# Editing a minibinder against a Tsukamurella kinase

The target is a non-specific serine/threonine protein kinase from Tsukamurella.

Target sequence: MNAAVTTAAALLAVRGTLSAELVVDIVGAIADQLDSWATEGLVYGTVQSSEIDVLLDGDVLVAAALTGFPSPPEVLRPTVLMANARYIAPELLRGNPFSPSVDQYSLACTAFELMTGTEPFAAGTVAETMARAGRGVVPAADLPGDLGVVLATALAPDPHDRYESAGEFAAALRRAVWDHHAPG

Starting binder: REEIRRALREFYDNIERKLERKFERFIRRLRDDGDDDDDDDDDVERLIDDYKQPHEAYMSRWRKTFRAELAQ

This is the structural model for those sequences.
């Protein structure tokens, strides 16, 4: 067996983009992890491709997991998250409390990056990046089928407009990928 | 098949070690910052205990999940 462990970030750097099928498998595994924590109110805070280890057998995902630890929201320090996290949900920048929905947002940014090789709201400045995220307009740069709609939902600036859980986001993403490859 | 199970055990064992090392490093940084900030040593240790309890609960659940994954 040629099983190899790498990070999602390292895999992306080698391949440029990851196939939609592989991204959906990674997202599903991470969403399960996030949902397990969300039942206890725990938040990971720094979901990003460098925090995800993957075990591959060739091109087939065997396992994926976040490598850090989750925390209760009341002990998270927003300034530490802002210094270390790439994908900060807009409600956190408004000073709202952390909730598990922030991890869904960060996972969706990660999924977009893995599929496209680019960040969903990247701009020339941090201020413009935050403004784009606050408007919630996701670039649908050649995303097939309903993938753009699913990602835009999970990236909604209002957390109440997002899926009910990371798992529901992952299921919707998997359905959108399946519909894209199905005849008719 | 046995090779895949071995790889999964190693994968999850490595994740567990990474989690524990990251947590220990985080705790050390809290102590270093407390020493530099005029905080009472007792206050820093109370803050550290606030992080340790949720972490211990998380590690217990993570090990349970790990065993369930390997039972397949």
């Amino acid at each position: 067996m040629n099983a190899a462990v790498t990070t999602a970030a390292a895999l992306l750097a080698v391949r440029g983009t990851l196939s939609a099928e592989l991204v959906v498998d990674i997202v599903g595994a991470i969403a399960d992890q996030l949902d397990s924590w969300a039942t206890e109110g725990l938040v990971y805070g720094t979901v990003q491709s460098s925090e995800i280890d993957v075990l591959l057998d060739g091109d087939v995902l065997v396992a994926a997991a976040l490598t850090g630890f989750p925390s209760p929201p009341e002990v998270l320090r927003p300034t530490v998250l802002m210094a270390n996290a790439r994908y900060i949900a807009p409600e956190l920048l408004r000073g709202n409390p952390f909730s598990p929905s922030v991890d869904q947002y960060s996972l969706a940014c990660t999924a977009f990056e893995l599929m496209t090789g680019t960040e969903p709201f990247a701009a020339g400045t941090v201020a413009e990046t935050m403004a784009r995220a606050g408007r919630g307009v996701v670039p649908a740069a050649d995303l097939p089928g309903d993938l753009g709609v699913v990602l835009a939902t999970a990236l909604a600036p209002d957390p109440h407009d997002r899926y009910e859980s990371a798992g529901e986001f992952a299921a919707a993403l998997r359905r959108a990928v399946w519909d894209h490859h199905a005849p008719g | 098949r046995e090779e895949i199970r071995r790889a999964l055990r190693e994968f999850y064992d490595n994740i567990e070690r990474k989690l524990e090392r990251k947590f220990e490093r985080f705790i050390r940084r809290l102590r270093d910052d407390g020493d530099d900030d005029d905080d009472d040593d007792d206050d820093v240790e109370r803050l550290i205990d606030d992080y340790k309890q949720p972490h211990e609960a998380y590690m217990s659940r993570w090990r349970k999940t790990f065993r369930a994954e390997l039972a397949q």

All structures and effects on binding are a prediction model's presumably reasonable guesses, and none is measured.

## Around target Phe69 and Asp53

The first mutant carries L30I/H55F. Binder Leu30, in helix 1, only grazes target Arg77, and binder His55, in helix 2, only grazes target Phe69. Here the pair keeps predicted binding steady, and the starting design remains the parent, the best design so far. The new Phe55 rests against target Phe69, Ile30 finds no lasting partner, and binder Ile15 loses contact with target Asp53. The added aromatic contact brings no evident net gain.

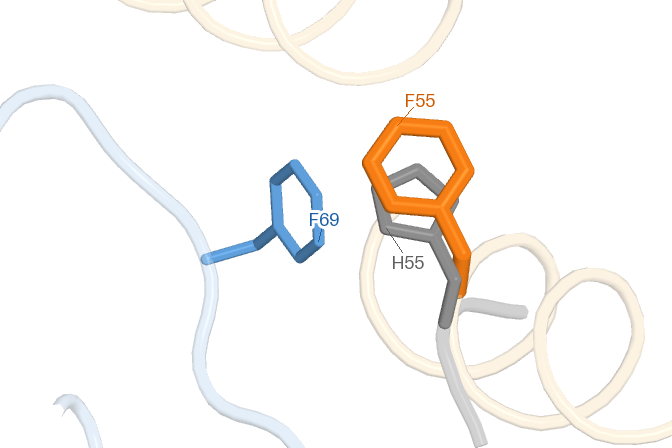
H55F beside target Phe69, with the old side chain in gray, the new one in orange and the target in blue. Only one of the repeated predictions is pictured each time, with dashes for its possible hydrogen bonds; the discussion ignores those that don't recur across predictions.

I15K/H55F pairs the same helix 2 edit with a change at binder Ile15, which lies against target Asp53 and Ala65 from helix 1. If these edits were made, binding would probably be compromised, so they are dropped. Lys15 keeps the Ala65 contact and hydrogen-bonds to the backbone of target Leu66, but it leaves Asp53, and binder Lys18 and Leu19 stop packing against target Thr67. Since H55F is tolerated in the previous mutant, the lysine is the likelier cause, perhaps by unsettling its neighbours.

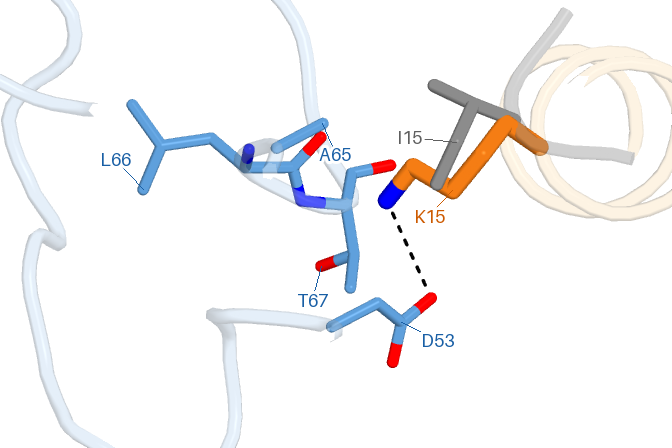
I15K with target Asp53, Ala65, Leu66 and Thr67.

## The target's N-terminus and the surface facing helix 2

The binder is altered by E3Q, which removes the charge from a helix 1 residue that just brushes target Met1. Its predicted grip is kept as it was, and the parent stays. Gln3 settles against Met1, but a little more contact at this edge of the interface seems to count for little.

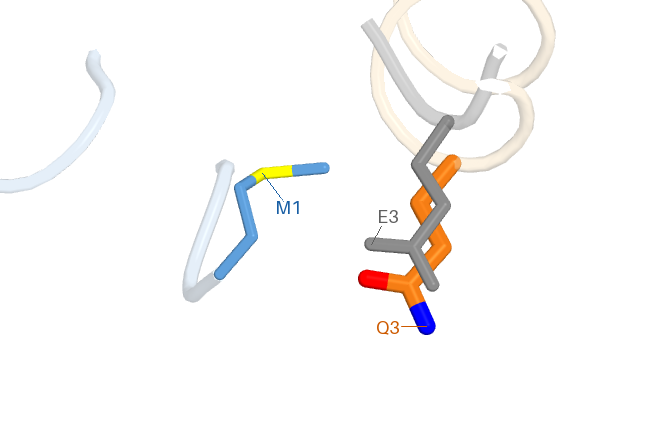
E3Q next to target Met1.

I4R/Y58F edits both helices. Binder Ile4 touches target Met1, while binder Tyr58, in helix 2, sits against target Trp37 and Pro70. Here the pair raises predicted binding, and this mutant becomes the parent. Both new residues keep the old contacts, with Arg4 also reaching target Val62 and Phe58 also reaching target Phe69. Losing the hydroxyl may let the ring fit this nonpolar patch better, and arginine's long stem can supply packing of its own. The gain cannot be assigned to either edit alone.

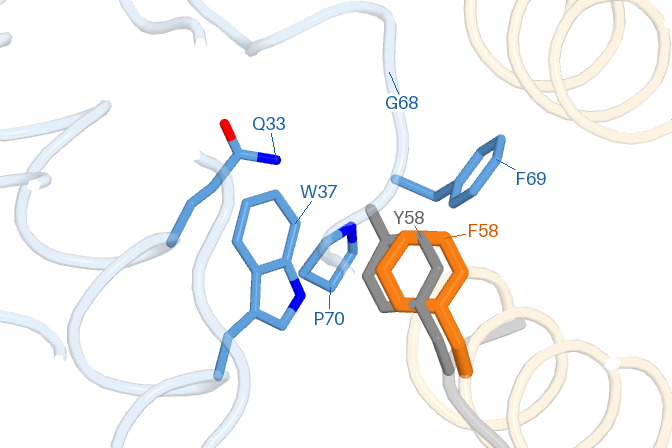
Y58F among target Gln33, Trp37, Gly68, Phe69 and Pro70.

Y51I replaces a helix 2 ring that leans on target Val75. If this edit were made, binding would probably be untouched, and it is not carried forward. The shorter Ile51 hardly reaches Val75, which suggests that close packing there contributes little.

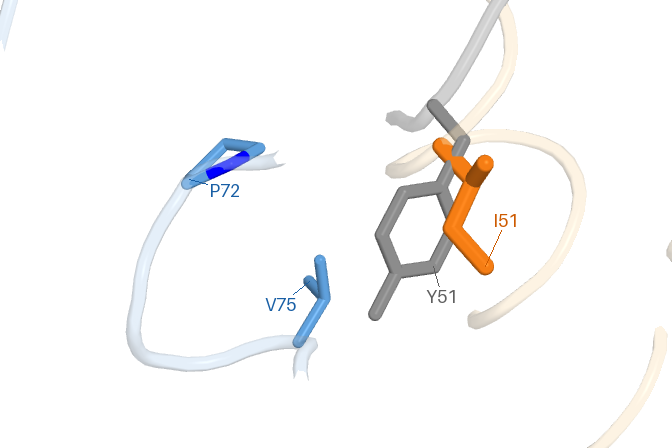
Y51I near target Pro72 and Val75.

The binder is altered by F58Y/R61Y, both in helix 2. In the parent, Phe58 contacts target Trp37, Phe69 and Pro70, and Arg61 forms a salt bridge with target Glu40. The modelled grip is loosened, so the parent stands. Tyr58 gains a hydrogen bond to target Gln33 but loses Phe69, as does binder Leu19. Tyr61 lies against target Ser36 and has no charge to offer Glu40. The new hydrogen bond apparently cannot repay the lost packing and ion pair, though the share of each edit is unknown.

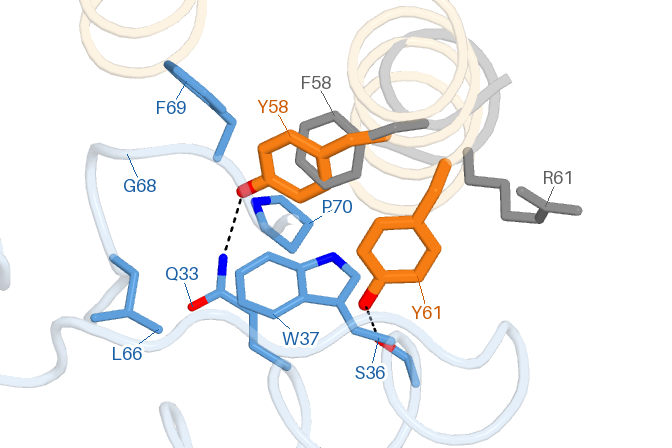
F58Y/R61Y with target residues including Gln33, Ser36, Trp37, Phe69 and Pro70.

E3V changes binder Glu3, which in the current parent hydrogen-bonds to the backbone of target Met1. Here the edit keeps computed binding level and is not adopted. Val3 trades the hydrogen bond for nonpolar contact with Met1, and either seems to serve about equally well.

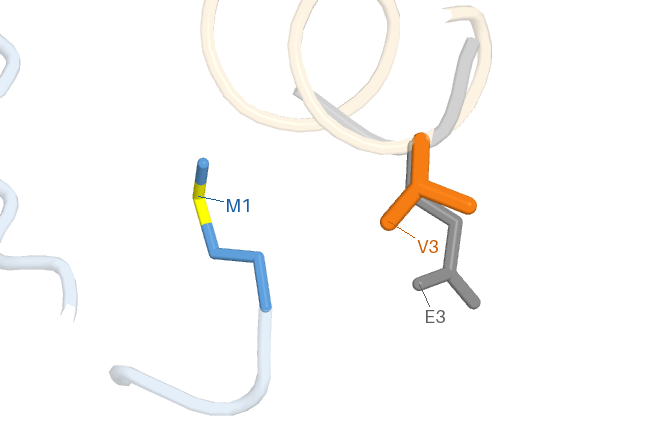
E3V next to target Met1.

## Helix 1 and the target's strands

E3D/K18A shortens two helix 1 side chains. Binder Glu3 bonds to the backbone of target Met1, and binder Lys18 forms a salt bridge with target Asp53 while lying along Thr67. With these edits, binding would probably suffer, and the parent is retained. Asp3 and Ala18 are left with only glancing contacts to Met1 and Thr67, respectively. Because position 3 tolerates other replacements, the missing salt bridge is the more plausible cause, although K18A is not tested alone.

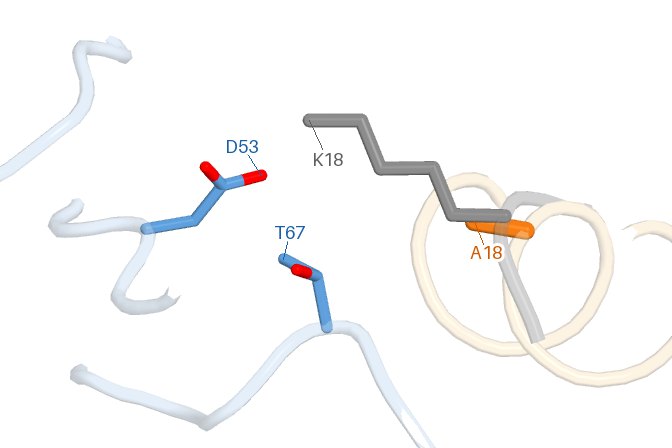
K18A with target Asp53 and Thr67.

The binder is altered by F11I/I15V/Y51V/F58I. In helix 1, Phe11 covers a strand surface made of target Val5, Asp53, Val54, Leu55 and Ala63 to Ala65, and Ile15 touches target Asp53 and Thr67. In helix 2, Tyr51 meets target Val75, and Phe58 meets target Trp37, Phe69 and Pro70. The predicted grip is greatly loosened, and the mutant is discarded. It cannot be placed on the target with confidence, so its new contacts are unknown. All four replacements are smaller and β-branched, so they may strip packing from both helices at once, and such residues can also make a helix less stable.

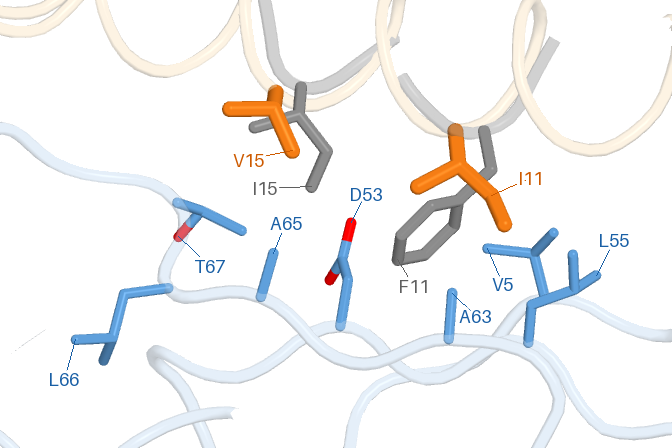
F11I/I15V, laid onto the parent's pose, with target residues including Val5, Asp53, Leu55, Ala65 and Thr67.

E3K reverses the charge of binder Glu3, the hydrogen-bond partner of the target's Met1 backbone. Here the edit leaves predicted binding steady, and the parent is unchanged. Lys3 scarcely meets Met1. With glutamate, glutamine, valine and lysine all faring alike, this position appears to have little chemical preference.

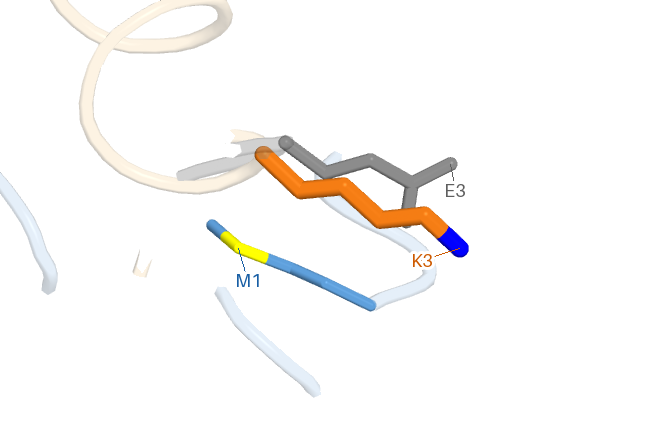
E3K next to target Met1.

F11M/R29M puts two methionines into helix 1, where Phe11 spans the target's strands and Arg29 touches target Met82. If these edits were made, binding would probably be much the same, and neither is kept. Met11 holds most of the ring's contacts but lets go of target Leu55 and Ala65. Met29 lies against target Val80, and binder Glu3 loses its hydrogen bond. A long, flexible, nonpolar side chain may be a fair substitute for Phe11, though Met29 could be masking a small cost.

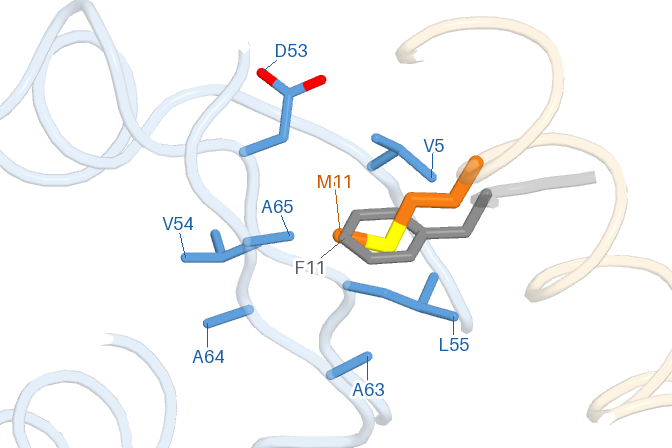
F11M over target Val5, Asp53, Val54, Leu55 and Ala63 to Ala65.

## Farther along the two helices

The binder is altered by D32E, at a late helix 1 position with no stable target contact. Its expected grip is unchanged, and so is the parent. Glu32 also finds no partner, so the same charge on a longer side chain presumably makes no difference to the target.

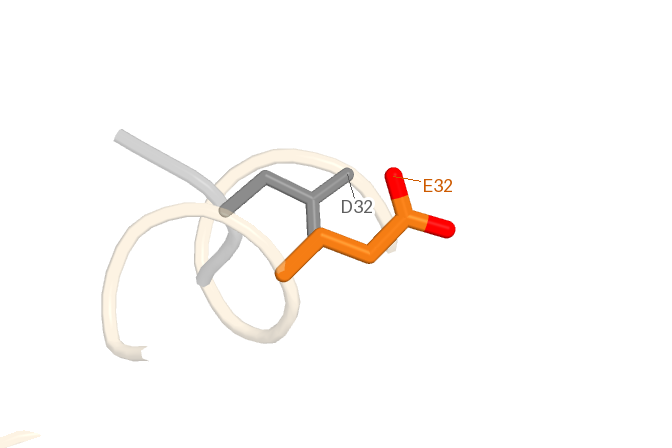
D32E, with no target residue near enough to draw.

W62T removes a large helix 2 ring that has no persistent contact with the target. Here the edit keeps modelled binding steady and is not carried forward. Thr62 makes no lasting contact either, while binder Ile15 picks up target Ala65. Despite its size, the tryptophan seems dispensable for this interface.

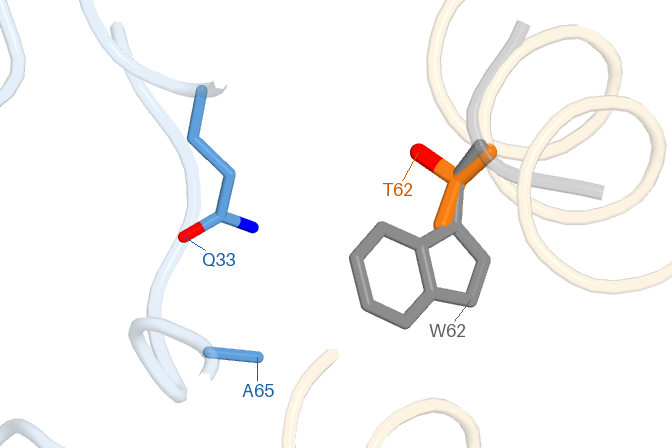
W62T with target Gln33 and Ala65.

## The target loop from Thr67 to Pro72 and its flanks

F23D replaces a helix 1 ring that rests on target Phe69. If this edit were made, binding would probably be weakened, so the parent keeps Phe23. Asp23 still touches Phe69, but binder Phe26 loses its contact with that ring and binder Met59 gains one. A carboxylate is costly to shield from water against an aromatic surface, and it likely disturbs the nonpolar cluster around Phe69.

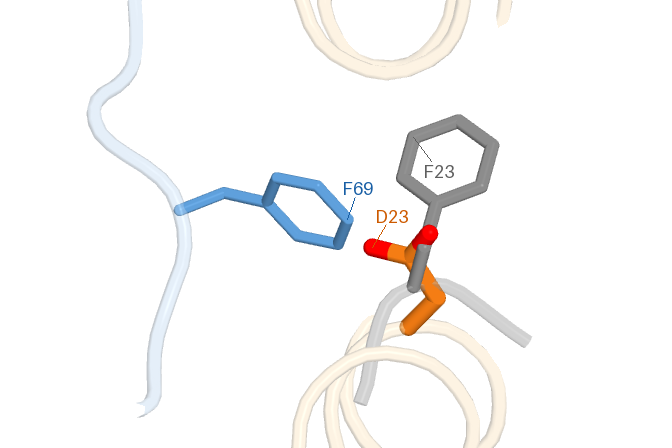
F23D beside target Phe69.

The binder is altered by L19K, one helical turn away, where Leu19 lies against target Gly68 and Phe69. Its predicted grip is thereby tightened, and this mutant becomes the parent. Lys19 stays against Gly68, hydrogen-bonds to the backbone of target Leu66 and Gly68, and has a backbone-to-backbone hydrogen bond with target Thr67. Binder Ile15 gains contact with target Ala65, while binder Lys22 loses its bond to the Thr67 backbone. This single edit accounts for the gain, probably because lysine's amino group can satisfy backbone carbonyls that leucine can only cover.

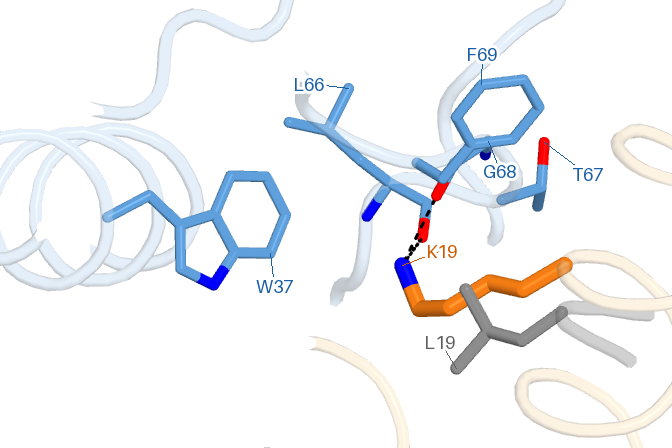
L19K with target Trp37, Leu66, Thr67, Gly68 and Phe69.

E3L/K18E/F23T/R29M runs along helix 1. In the parent, Glu3 bonds to target Met1, Lys18 pairs with target Asp53, Phe23 rests on target Phe69, and Arg29 now has no regular partner. Here the combination sharply lowers predicted binding and is dropped. Glu18 places a negative charge beside Asp53, Thr23 hardly reaches Phe69, and Leu3 leaves Met1. Binder Lys22 and Phe26 also lose Phe69, and binder Tyr51 loses a hydrogen bond to the backbone of target Val75. New contacts appear, including binder Met29 with target Val80 and binder Asn14 with target Asp53, but charge repulsion and a thinned aromatic cluster plausibly outweigh them.

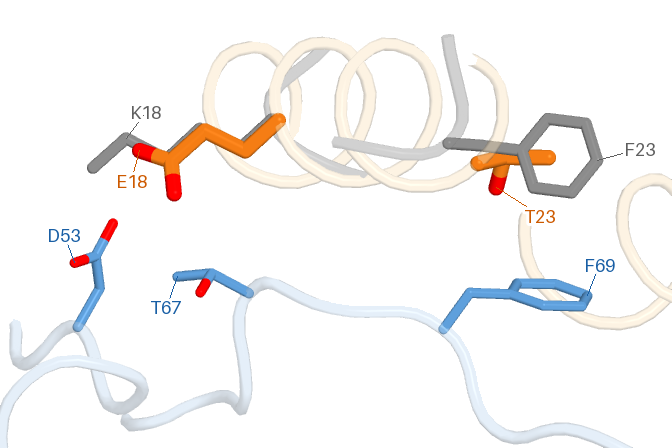
K18E/F23T with target Asp53, Thr67 and Phe69.

R1G/P54F/H55F/R61K changes the binder's first residue, which has no stable target contact, and three helix 2 positions. Binder Pro54 touches target Pro72, His55 now lies against target Phe69, and Arg61 pairs with target Glu40. If these edits were made, binding would probably be improved, and all four pass into the parent. Phe54 spreads across target Leu42, Pro70 and Pro72, Phe55 stays on Phe69, Lys61 preserves the salt bridge, and Gly1 remains free. Binder Lys22 loses its Phe69 contact and binder Tyr51 its bond to the target backbone. The wider reach of Phe54 and the removal of a proline from a helix are attractive explanations, but no mutant isolates that edit.

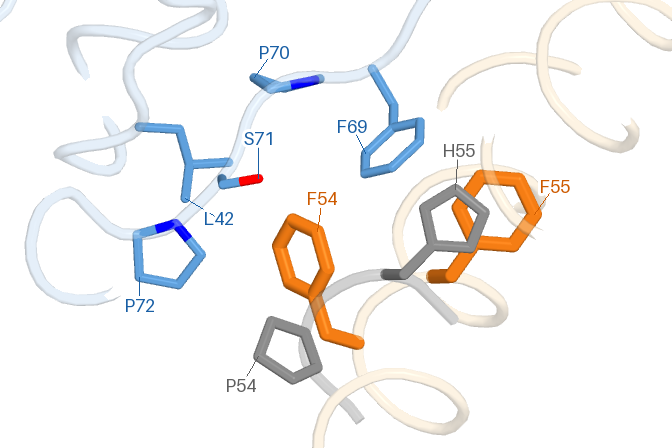
P54F/H55F with target Leu42, Phe69, Pro70, Ser71 and Pro72.

The binder is altered by E3D/F11L/K22L/Y51F. In the parent, Glu3 bonds to target Met1, Phe11 covers the strands, Lys22 forms a salt bridge with target Glu51 and a hydrogen bond to Thr67, and Tyr51 touches target Val75. The computed grip is much loosened, and the parent stands. Leu11 retains only target Val5 and Asp53, Leu22 exchanges its polar partners for target Phe69, and Asp3 just skims Met1. Binder Leu8 and Ile15 lose target Val62 and Ala65, respectively. Phe51 adds contacts with target Phe69, Ser71 and Pro72, but these probably cannot offset poorer strand coverage and the lost salt bridge.

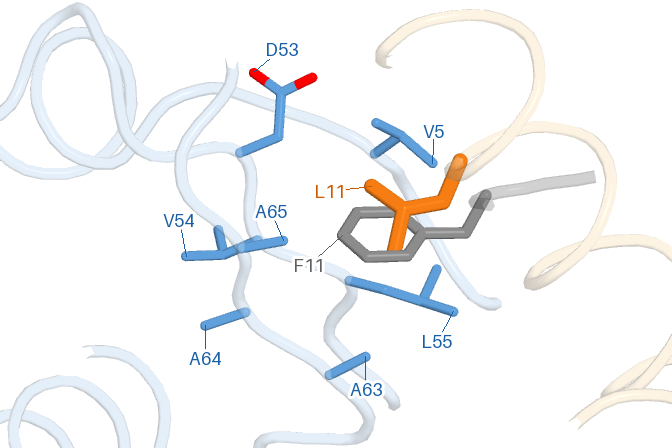
F11L over target Val5, Asp53, Val54, Leu55 and Ala63 to Ala65.

## The whole interface

The best design overall carries R1G/I4R/L19K/P54F/H55F/Y58F/R61K. It is predicted to bind far better than the start, and its interface is modelled with confidence.

Final binder: GEERRRALREFYDNIERKKERKFERFIRRLRDDGDDDDDDDDDVERLIDDYKQFFEAFMSKWRKTFRAELAQ

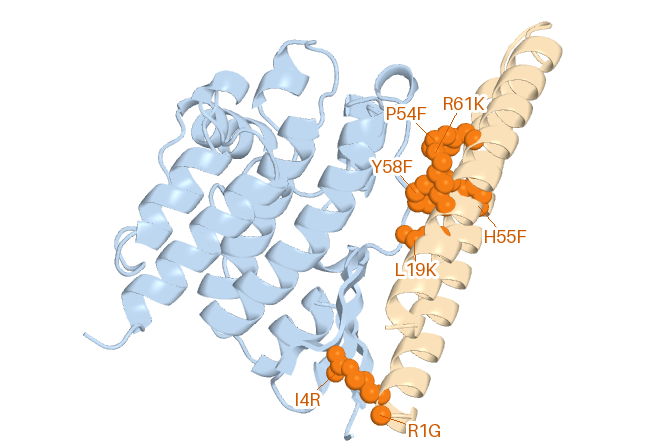
The final complex, with the target in pale blue, the binder in pale orange and side chains that differ from the start as orange spheres.

The predictions favor a binder that covers two largely nonpolar areas. On the target's strands, binder Leu8, Phe11 and Ile15 supply the packing, and position 11 seems to need the reach of phenylalanine or methionine. Around target Phe69 and the neighbouring Trp37, Leu42, Pro70 and Pro72, the favored design has phenylalanines at binder positions 23, 26, 54, 55 and 58, though only position 23 is tested alone.

Between these areas, the predictions favor binder lysines: Lys18 for target Asp53, Lys22 for target Glu51, and Lys19 for the target backbone from Leu66 to Gly68. A positive residue at binder position 61 suits target Glu40. Binder positions 3, 32, 51 and 62 tolerate the single edits tried. The predictions argue against an acid at binder position 18 or 23, against giving up salt bridges for nonpolar contacts, and against shrinking several interface side chains at once.